# A minibinder against an AsnC family regulator

A histidine on one helix of the target stood out at this site, with charged residues for neighbours and a patch of isoleucines nearby. The target was an AsnC family transcriptional regulator from Alphaproteobacteria, and the binder was a 64-residue miniprotein.

Target sequence: MDSTALDKNDRAILRALQQDGRATITALALELNMSESACRRRIEKLERDKVITAYSCEIDPQKLGLTINVFVSISLNAQTDKDLTSFERTIKSQPEILECWLMTGQDDYLLRVVARDIEDLERIHREVLTKLPNVSRINTAIAMRAVSRGKSVHI

Starting binder sequence: MKVKVKVINGSVSEEFLEYAQSFVQSFFDKNGKPLTEKDKESLSALFREQLGHDSDAEFEFEYE

Backbone model:
Amino acid sequence: MDSTALDKNDRAILRALQQDGRATITALALELNMSESACRRRIEKLERDKVITAYSCEIDPQKLGLTINVFVSISLNAQTDKDLTSFERTIKSQPEILECWLMTGQDDYLLRVVARDIEDLERIHREVLTKLPNVSRINTAIAMRAVSRGKSVHI
Amino acid sequence: MKVKVKVINGSVSEEFLEYAQSFVQSFFDKNGKPLTEKDKESLSALFREQLGHDSDAEFEFEYE
């Protein structure tokens, strides 16, 4: 059996969990007409194979007072492997930085940052972003509104 | 209502001023309220940091 192949039942499990991440094994097994043991084995395999990477909840940042959502474009002065590793290590330790992508094009990294207000954004910029190693340029763009978010991959 | 960003000390590129103008207008449009004096101070500090910590640029914010 190809370890990367997903059969019909695997896909049905994944779709059900995308719709209700709190679904129990019992509920999934019943819905999909399989035994609980078969359902559990399939889910355990999907987890072991990292097809399912994590379980989490989605939280609305605005309900936590995090009303400013920005995308920050960063360029570095130098791009040796050491420079990139240092930058990326520092980024990973900053809880205010929700996403960080190494990009092609003129800028090197694209970050997503959330903040409570402009004062908080300035603090994050001053205390976190300007202290990242080798930064030559930082530009930010405010996300005006989410047109679509929380979508899962199509299964 | 429009908010205009003006440089009242120092010099910045036209490109940076266009960026700053867009940023402040976006913030104003999203917030729906006039900029407070604290907002203006924070925005000015943010822009100076983006220009470089040695920048002496000063900014003013006007409504139209």

All structures and binding changes here came from a model's predictions, and none was measured.

At the start, the binder's first helix lay across the target's I68, I118, N139, T140, I142 and M144. Its second helix ran along the target helix bearing I118, E119, E122, that histidine (H125) and R126. Each step made substitutions in the working design, the best binder up to that point, and was compared with it.

## The isoleucine patch and its two flanks

The first step was F27Y+E49L. The binder's F27, on the first helix, had rested against target I68, I118 and I142, while E49, on the second, had formed a salt bridge and a backbone hydrogen bond with target R126, close to the like charge of E122. The variant was predicted to bind tighter and became the working design. Y27 kept the same partners, and L49 lay against the target's E122, H125 and R126. Relief of charge repulsion may have helped, though neither substitution was tested alone.

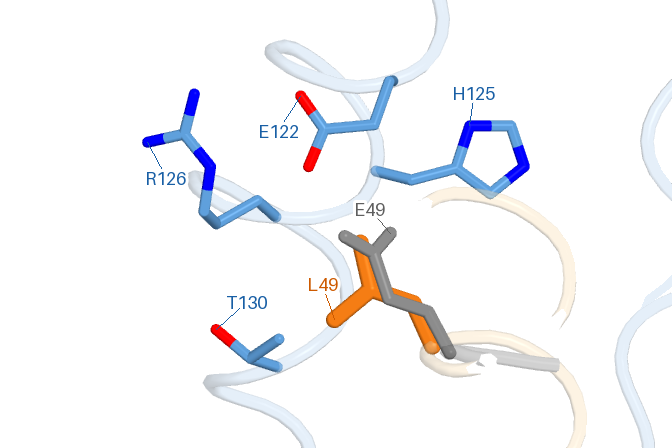
E49L near target E122, H125 and R126, with the old side chain gray, the new one orange and the target's residues blue. Each close-up shows one of several predicted models, with close polar atoms joined by dashes; the text counts only contacts that most of the models share.

Next came F23I+K30R on the first helix. F23 had covered target I118, T140 and I142, and K30 had touched target M144 and hydrogen-bonded to its backbone. Predicted engagement of the target waned, and the pair was dropped. The model could not place this variant reliably, so neither substitution could be singled out.

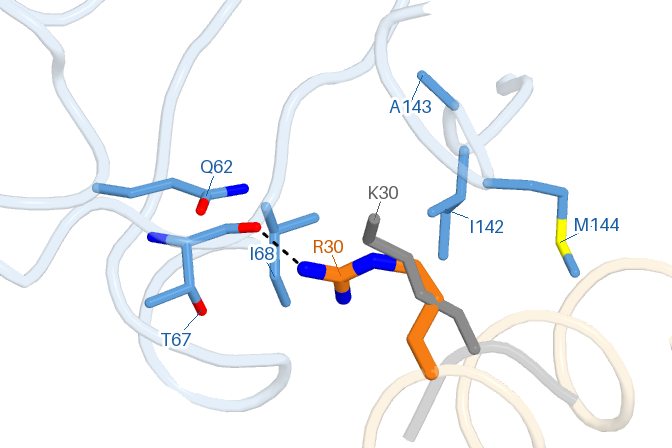
K30R with target T67, I142 and M144.

S42V+L46Y changed the second helix, where S42 had met target I118 and E119, and L46 had met E122 and H125. The pair likely made a looser binder and was set aside. No dependable structure emerged, but two enlarged side chains may have crowded the facing helices.

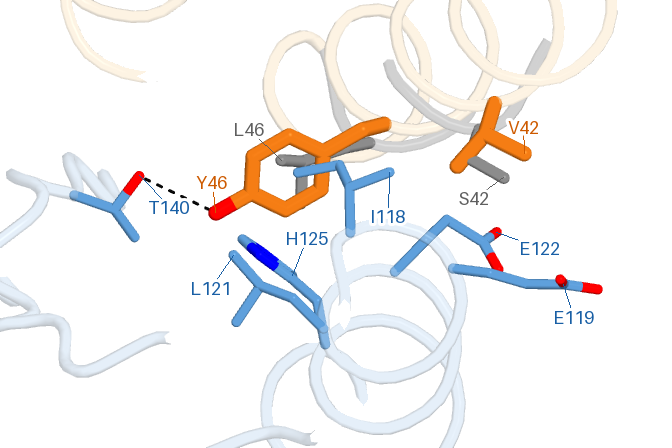
L46Y and S42V with target I118, E119, E122 and H125.

K30M replaced the lysine bonded to the target's M144 backbone. For predicted binding it was about neutral, and K30 stayed. M30 touched target I142 instead, while the binder's S26 lost its contact there. The hydrogen bond thus seemed dispensable when a nonpolar side chain took over.

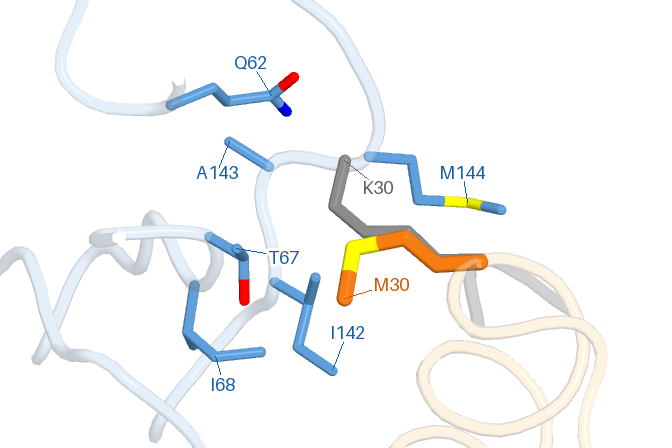
K30M with target I142, A143 and M144.

## The M144 loop and the helix around H125

K30E+L49A altered both flanks, the lysine at target M144 and the leucine over target E122, H125 and R126. The variant was predicted to bind more weakly and was not kept. Its placement was uncertain. An acid beside the nonpolar M144 or the loss of leucine's covering surface could each have been responsible.

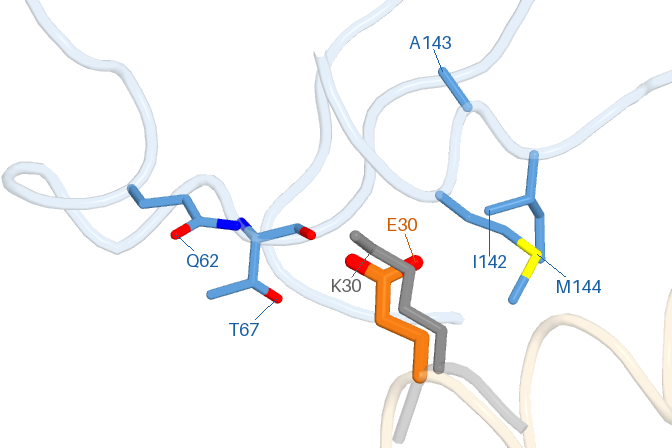
K30E with target I142, A143 and M144.

L49K put a positive charge in place of that same leucine. Modelled engagement fell sharply, so L49 remained. There was no trustworthy pose to inspect, but lysine may have been repelled by the target's R126 while covering the surface less well.

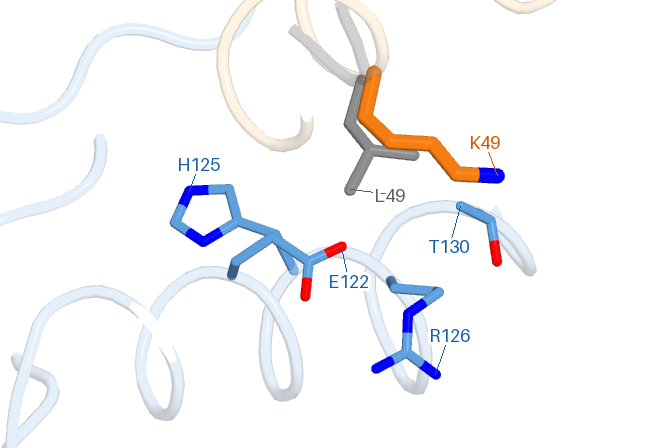
L49K laid onto the earlier design's pose, with target E122, H125 and R126.

In L46I+Q50H, the old leucine had touched target E122 and H125. Q50, a turn farther along, had by then been hydrogen-bonding to target H125 and T140 and touching I138. The result was likely a looser binder, and it was discarded. The model settled on no arrangement. Histidine may have been too rigid to reproduce glutamine's bonds, although the pairing left that unproven.

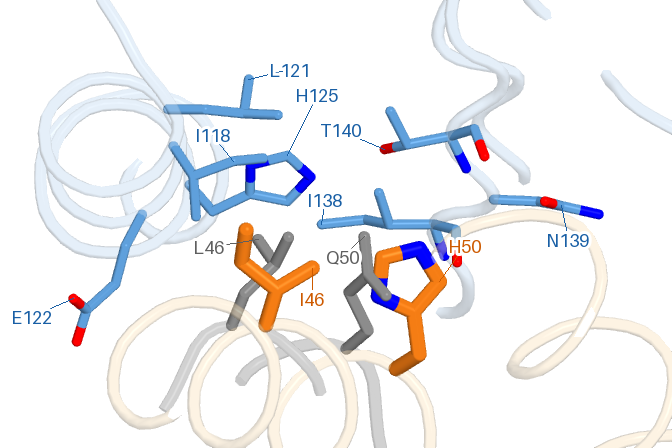
Q50H and L46I with target E122, H125, I138 and T140.

K38N+L49V removed the second helix's salt bridge to target E119 and shortened the leucine over E122, H125 and R126. The effect on predicted binding was roughly neutral, leaving the working design unchanged. N38 only grazed E119, and V49 still reached H125 and R126. Unless the substitutions offset each other, the salt bridge contributed little and a smaller nonpolar residue sufficed at 49.

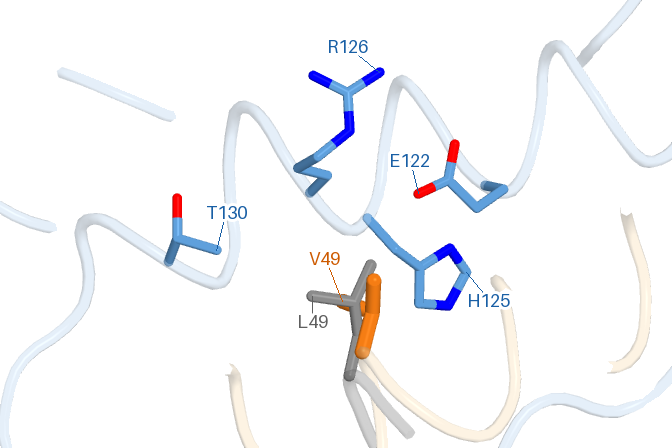
L49V with target E122, H125 and R126.

## The core around I118

Y27W+L46N changed the tyrosine on target I68, I118 and I142 and the leucine on E122 and H125. This variant was predicted to bind far more weakly and was rejected. It could not be positioned with confidence. Tryptophan may have overfilled the patch, or asparagine may have put a polar group where nonpolar packing was needed.

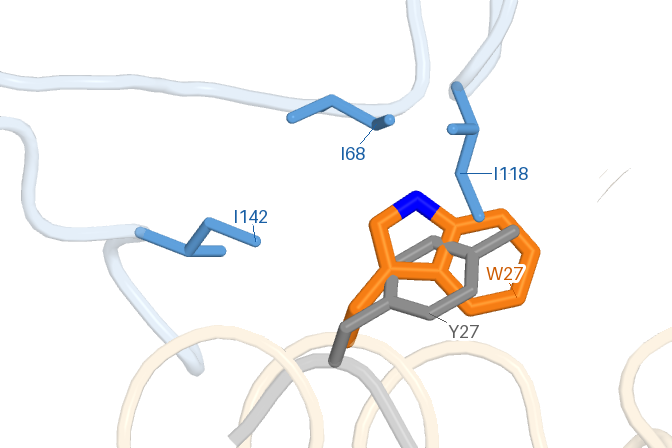
Y27W with target I68, I118 and I142.

F23L+L46I exchanged one central residue on each helix. F23 had touched target I118, T140 and I142, and L46 had touched E122 and H125. Computed engagement intensified, and both substitutions entered the working design. L23 gave up I118, while I46 added I118 and L121 to its partners. The binder's D39 also reached I118, and S42 moved from E119 to a hydrogen bond with E122, as S26 left I142 and L49 left E122.

The smaller residue at 23 may have made room for I46. Since L46I had also appeared in the unfavorable pair with Q50H, its value could not be judged apart from its companions.

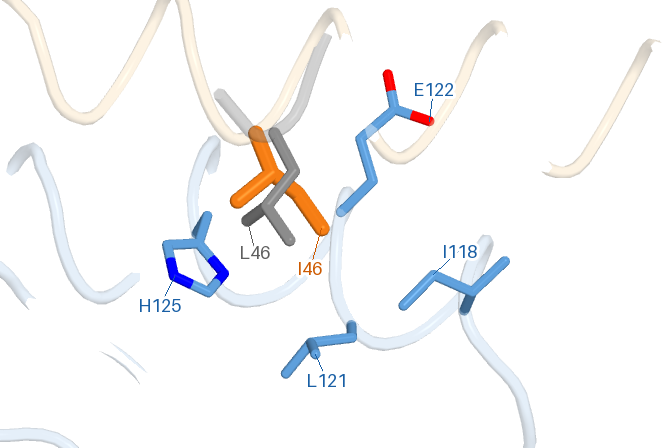
L46I with target I118, L121, E122 and H125.

L43D replaced a second-helix leucine whose only target partner had been I118. It likely made a much looser binder, and L43 was retained. No reliable complex was obtained. A carboxylate would be costly to bury against isoleucine, and it may also have disturbed the binder's own packing.

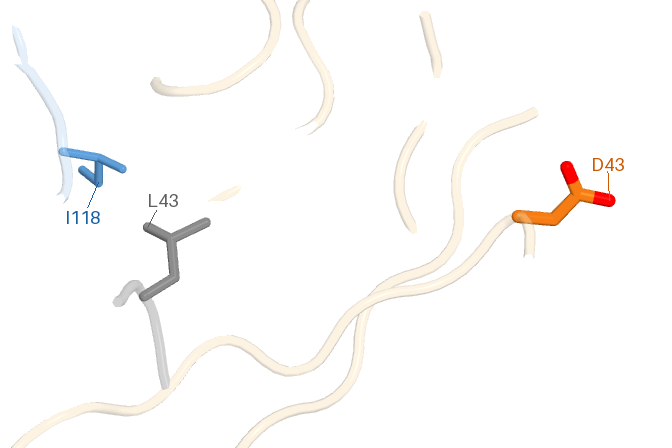
L43D laid onto the earlier design's pose, with target I118.

In K30D+I46V, the lysine had been touching target I142 and M144 and bonding to the latter's backbone, while the isoleucine had spanned I118, L121, E122 and H125. The pair was strongly detrimental to predicted binding and went no further. With the geometry unresolved, the cause could have been an acid on the nonpolar flank, a gap left by valine, or both.

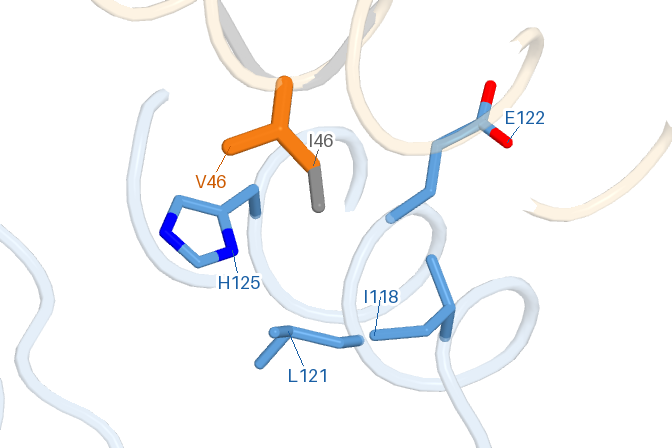
I46V with target I118, L121, E122 and H125.

K38E+I46R reversed the charge that had paired with target E119 and introduced a charge where isoleucine had met I118, L121, E122 and H125. Binding was predicted to be far weaker, and neither substitution was kept. The model offered no firm placement. E38 might have repelled E119, and arginine might have been too long and polar for the core, despite E122 nearby.

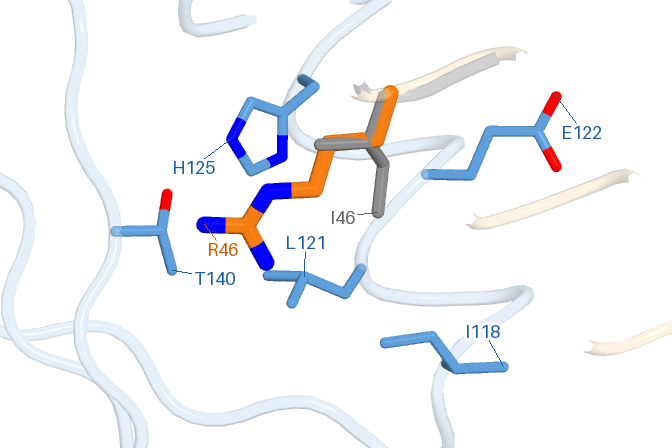
I46R laid onto the earlier design's pose, with target I118, L121, E122 and H125.

## The strand edge and the helix face

Y27R replaced the ring lying on target I68, I118 and I142. Predicted engagement dropped steeply, so tyrosine stayed. Although the pose was too uncertain to read, these isoleucines offered nothing to compensate a buried positive charge, which probably accounted for the loss.

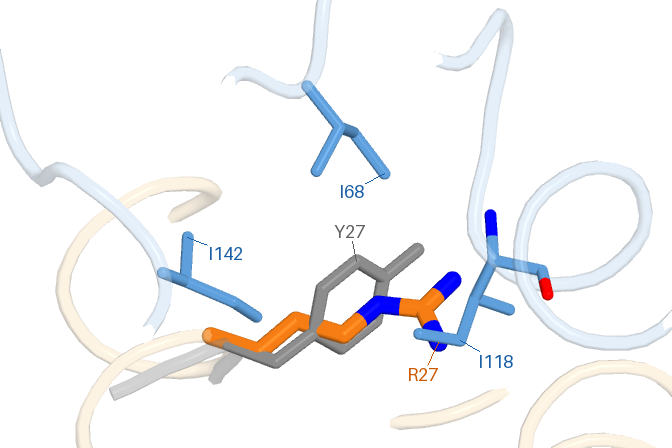
Y27R laid onto the earlier design's pose, with target I68, I118 and I142.

Y19F+S42N altered two hydrogen-bonding residues. Y19, on the first helix, had lain along target N139 and T140 and bonded to the T140 backbone, while S42 had touched I118 and bonded to E122. The pair likely made a far looser binder and was abandoned. No convincing structure resulted. Phenylalanine lacked the hydroxyl for the strand, and asparagine may have been too large for serine's place, but their shares could not be separated.

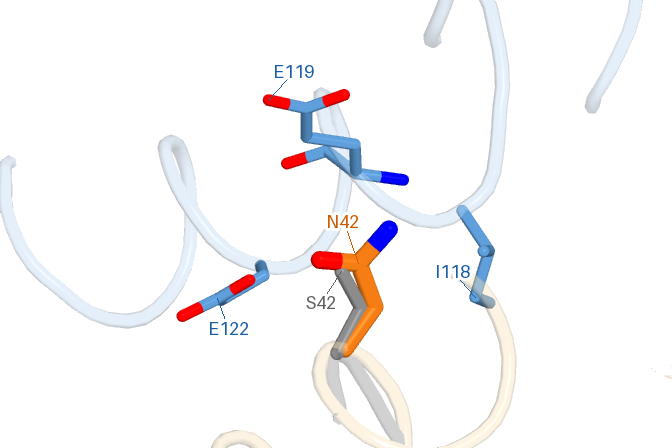
S42N laid onto the earlier design's pose, with target I118, E119 and E122.

I46Y put an aromatic ring where isoleucine had contacted target I118, L121, E122 and H125. It was highly detrimental to modelled binding, and I46 was kept. Y46 gained hydrogen bonds to H125 and T140 but lost I118. The binder's D39 also left I118, and S42 slipped from E122 back to E119. New contacts from S26 to target I142 and from L49 to target L129 evidently did not compensate. The ring seemed to have displaced the helix from its closer fit.

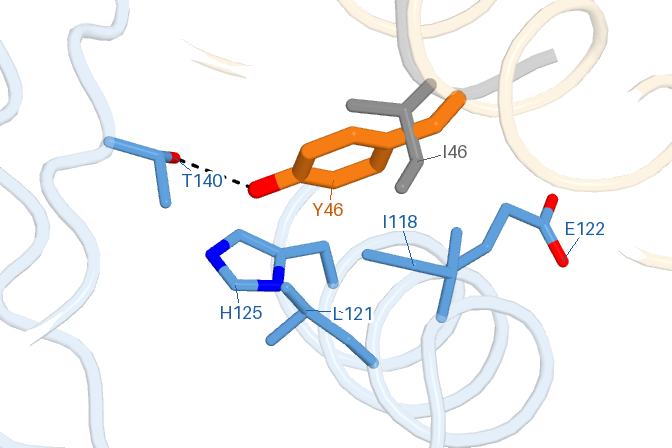
I46Y with target I118, L121, H125 and T140.

## The rims at M144 and H125

K30L replaced the lysine that had touched target I142 and M144 and bonded to the M144 backbone. The variant was predicted to bind tighter, and L30 joined the working design. Leucine lay against M144 without the hydrogen bond, and the binder's S26 regained I142. A compact nonpolar side chain apparently suited this loop. Methionine, neutral in an earlier background, had instead settled on I142.

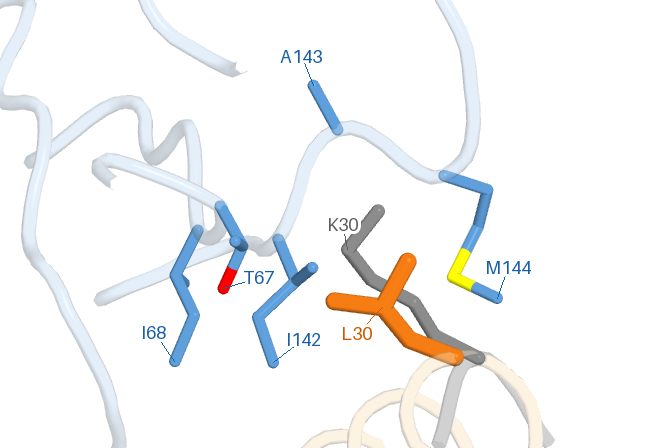
K30L with target I142, A143 and M144.

A45E+Q50E added two acids to the second helix. A45 had touched target E122, and Q50 had contacted H125 and I138 while hydrogen-bonding to H125 and T140. Predicted engagement strengthened, and both were carried forward. E50 kept glutamine's contacts, while E45 sat against E122 despite their like charges. A carboxylate may have accepted stronger hydrogen bonds at 50, but the contacts did not explain the gain.

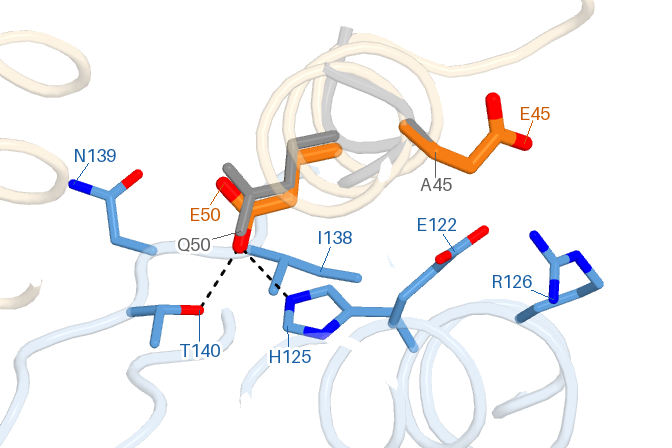
Q50E and A45E with target E122, H125, I138 and T140.

## The whole interface

The best design overall carried F23L+F27Y+K30L+A45E+L46I+E49L+Q50E. It was predicted to bind far better than the start, with a confidently modelled interface.

Final binder sequence: MKVKVKVINGSVSEEFLEYAQSLVQSYFDLNGKPLTEKDKESLSEIFRLELGHDSDAEFEFEYE

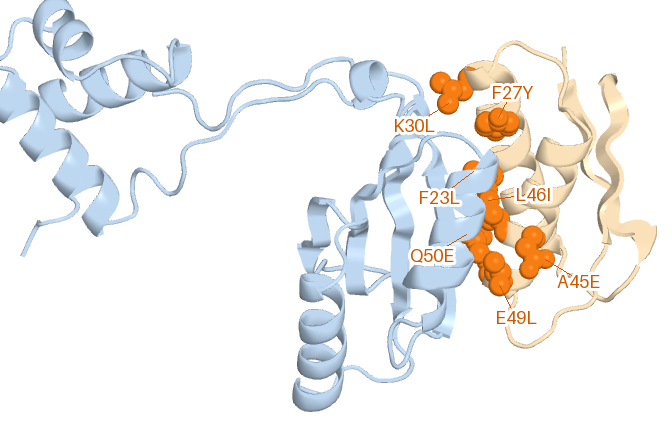
The final complex, with the target pale blue, the binder pale orange and side chains that differ from the start shown as orange spheres.

The predictions favored a closely fitted, largely nonpolar core over the target's I68, I118, L121 and I142, supplied by binder L23, Y27, L43 and I46. On the flanks they favored leucine at 30 against target M144, and leucine or perhaps valine at 49 against H125 and R126. The polar contacts that persisted were binder Y19 to the T140 backbone, the small S42 to E122, and E50 to H125 and T140, although none was tested alone.

The clearest things to avoid were charges in place of nonpolar packing, as with arginine at 27, aspartate at 43 and lysine at 49, and the bulk of tyrosine at 46. Acids at 30 and tryptophan at 27 were also suspect, though seen only in pairs. In these models, the target favored a snug fit around I118 over extra hydrogen bonds that disturbed it.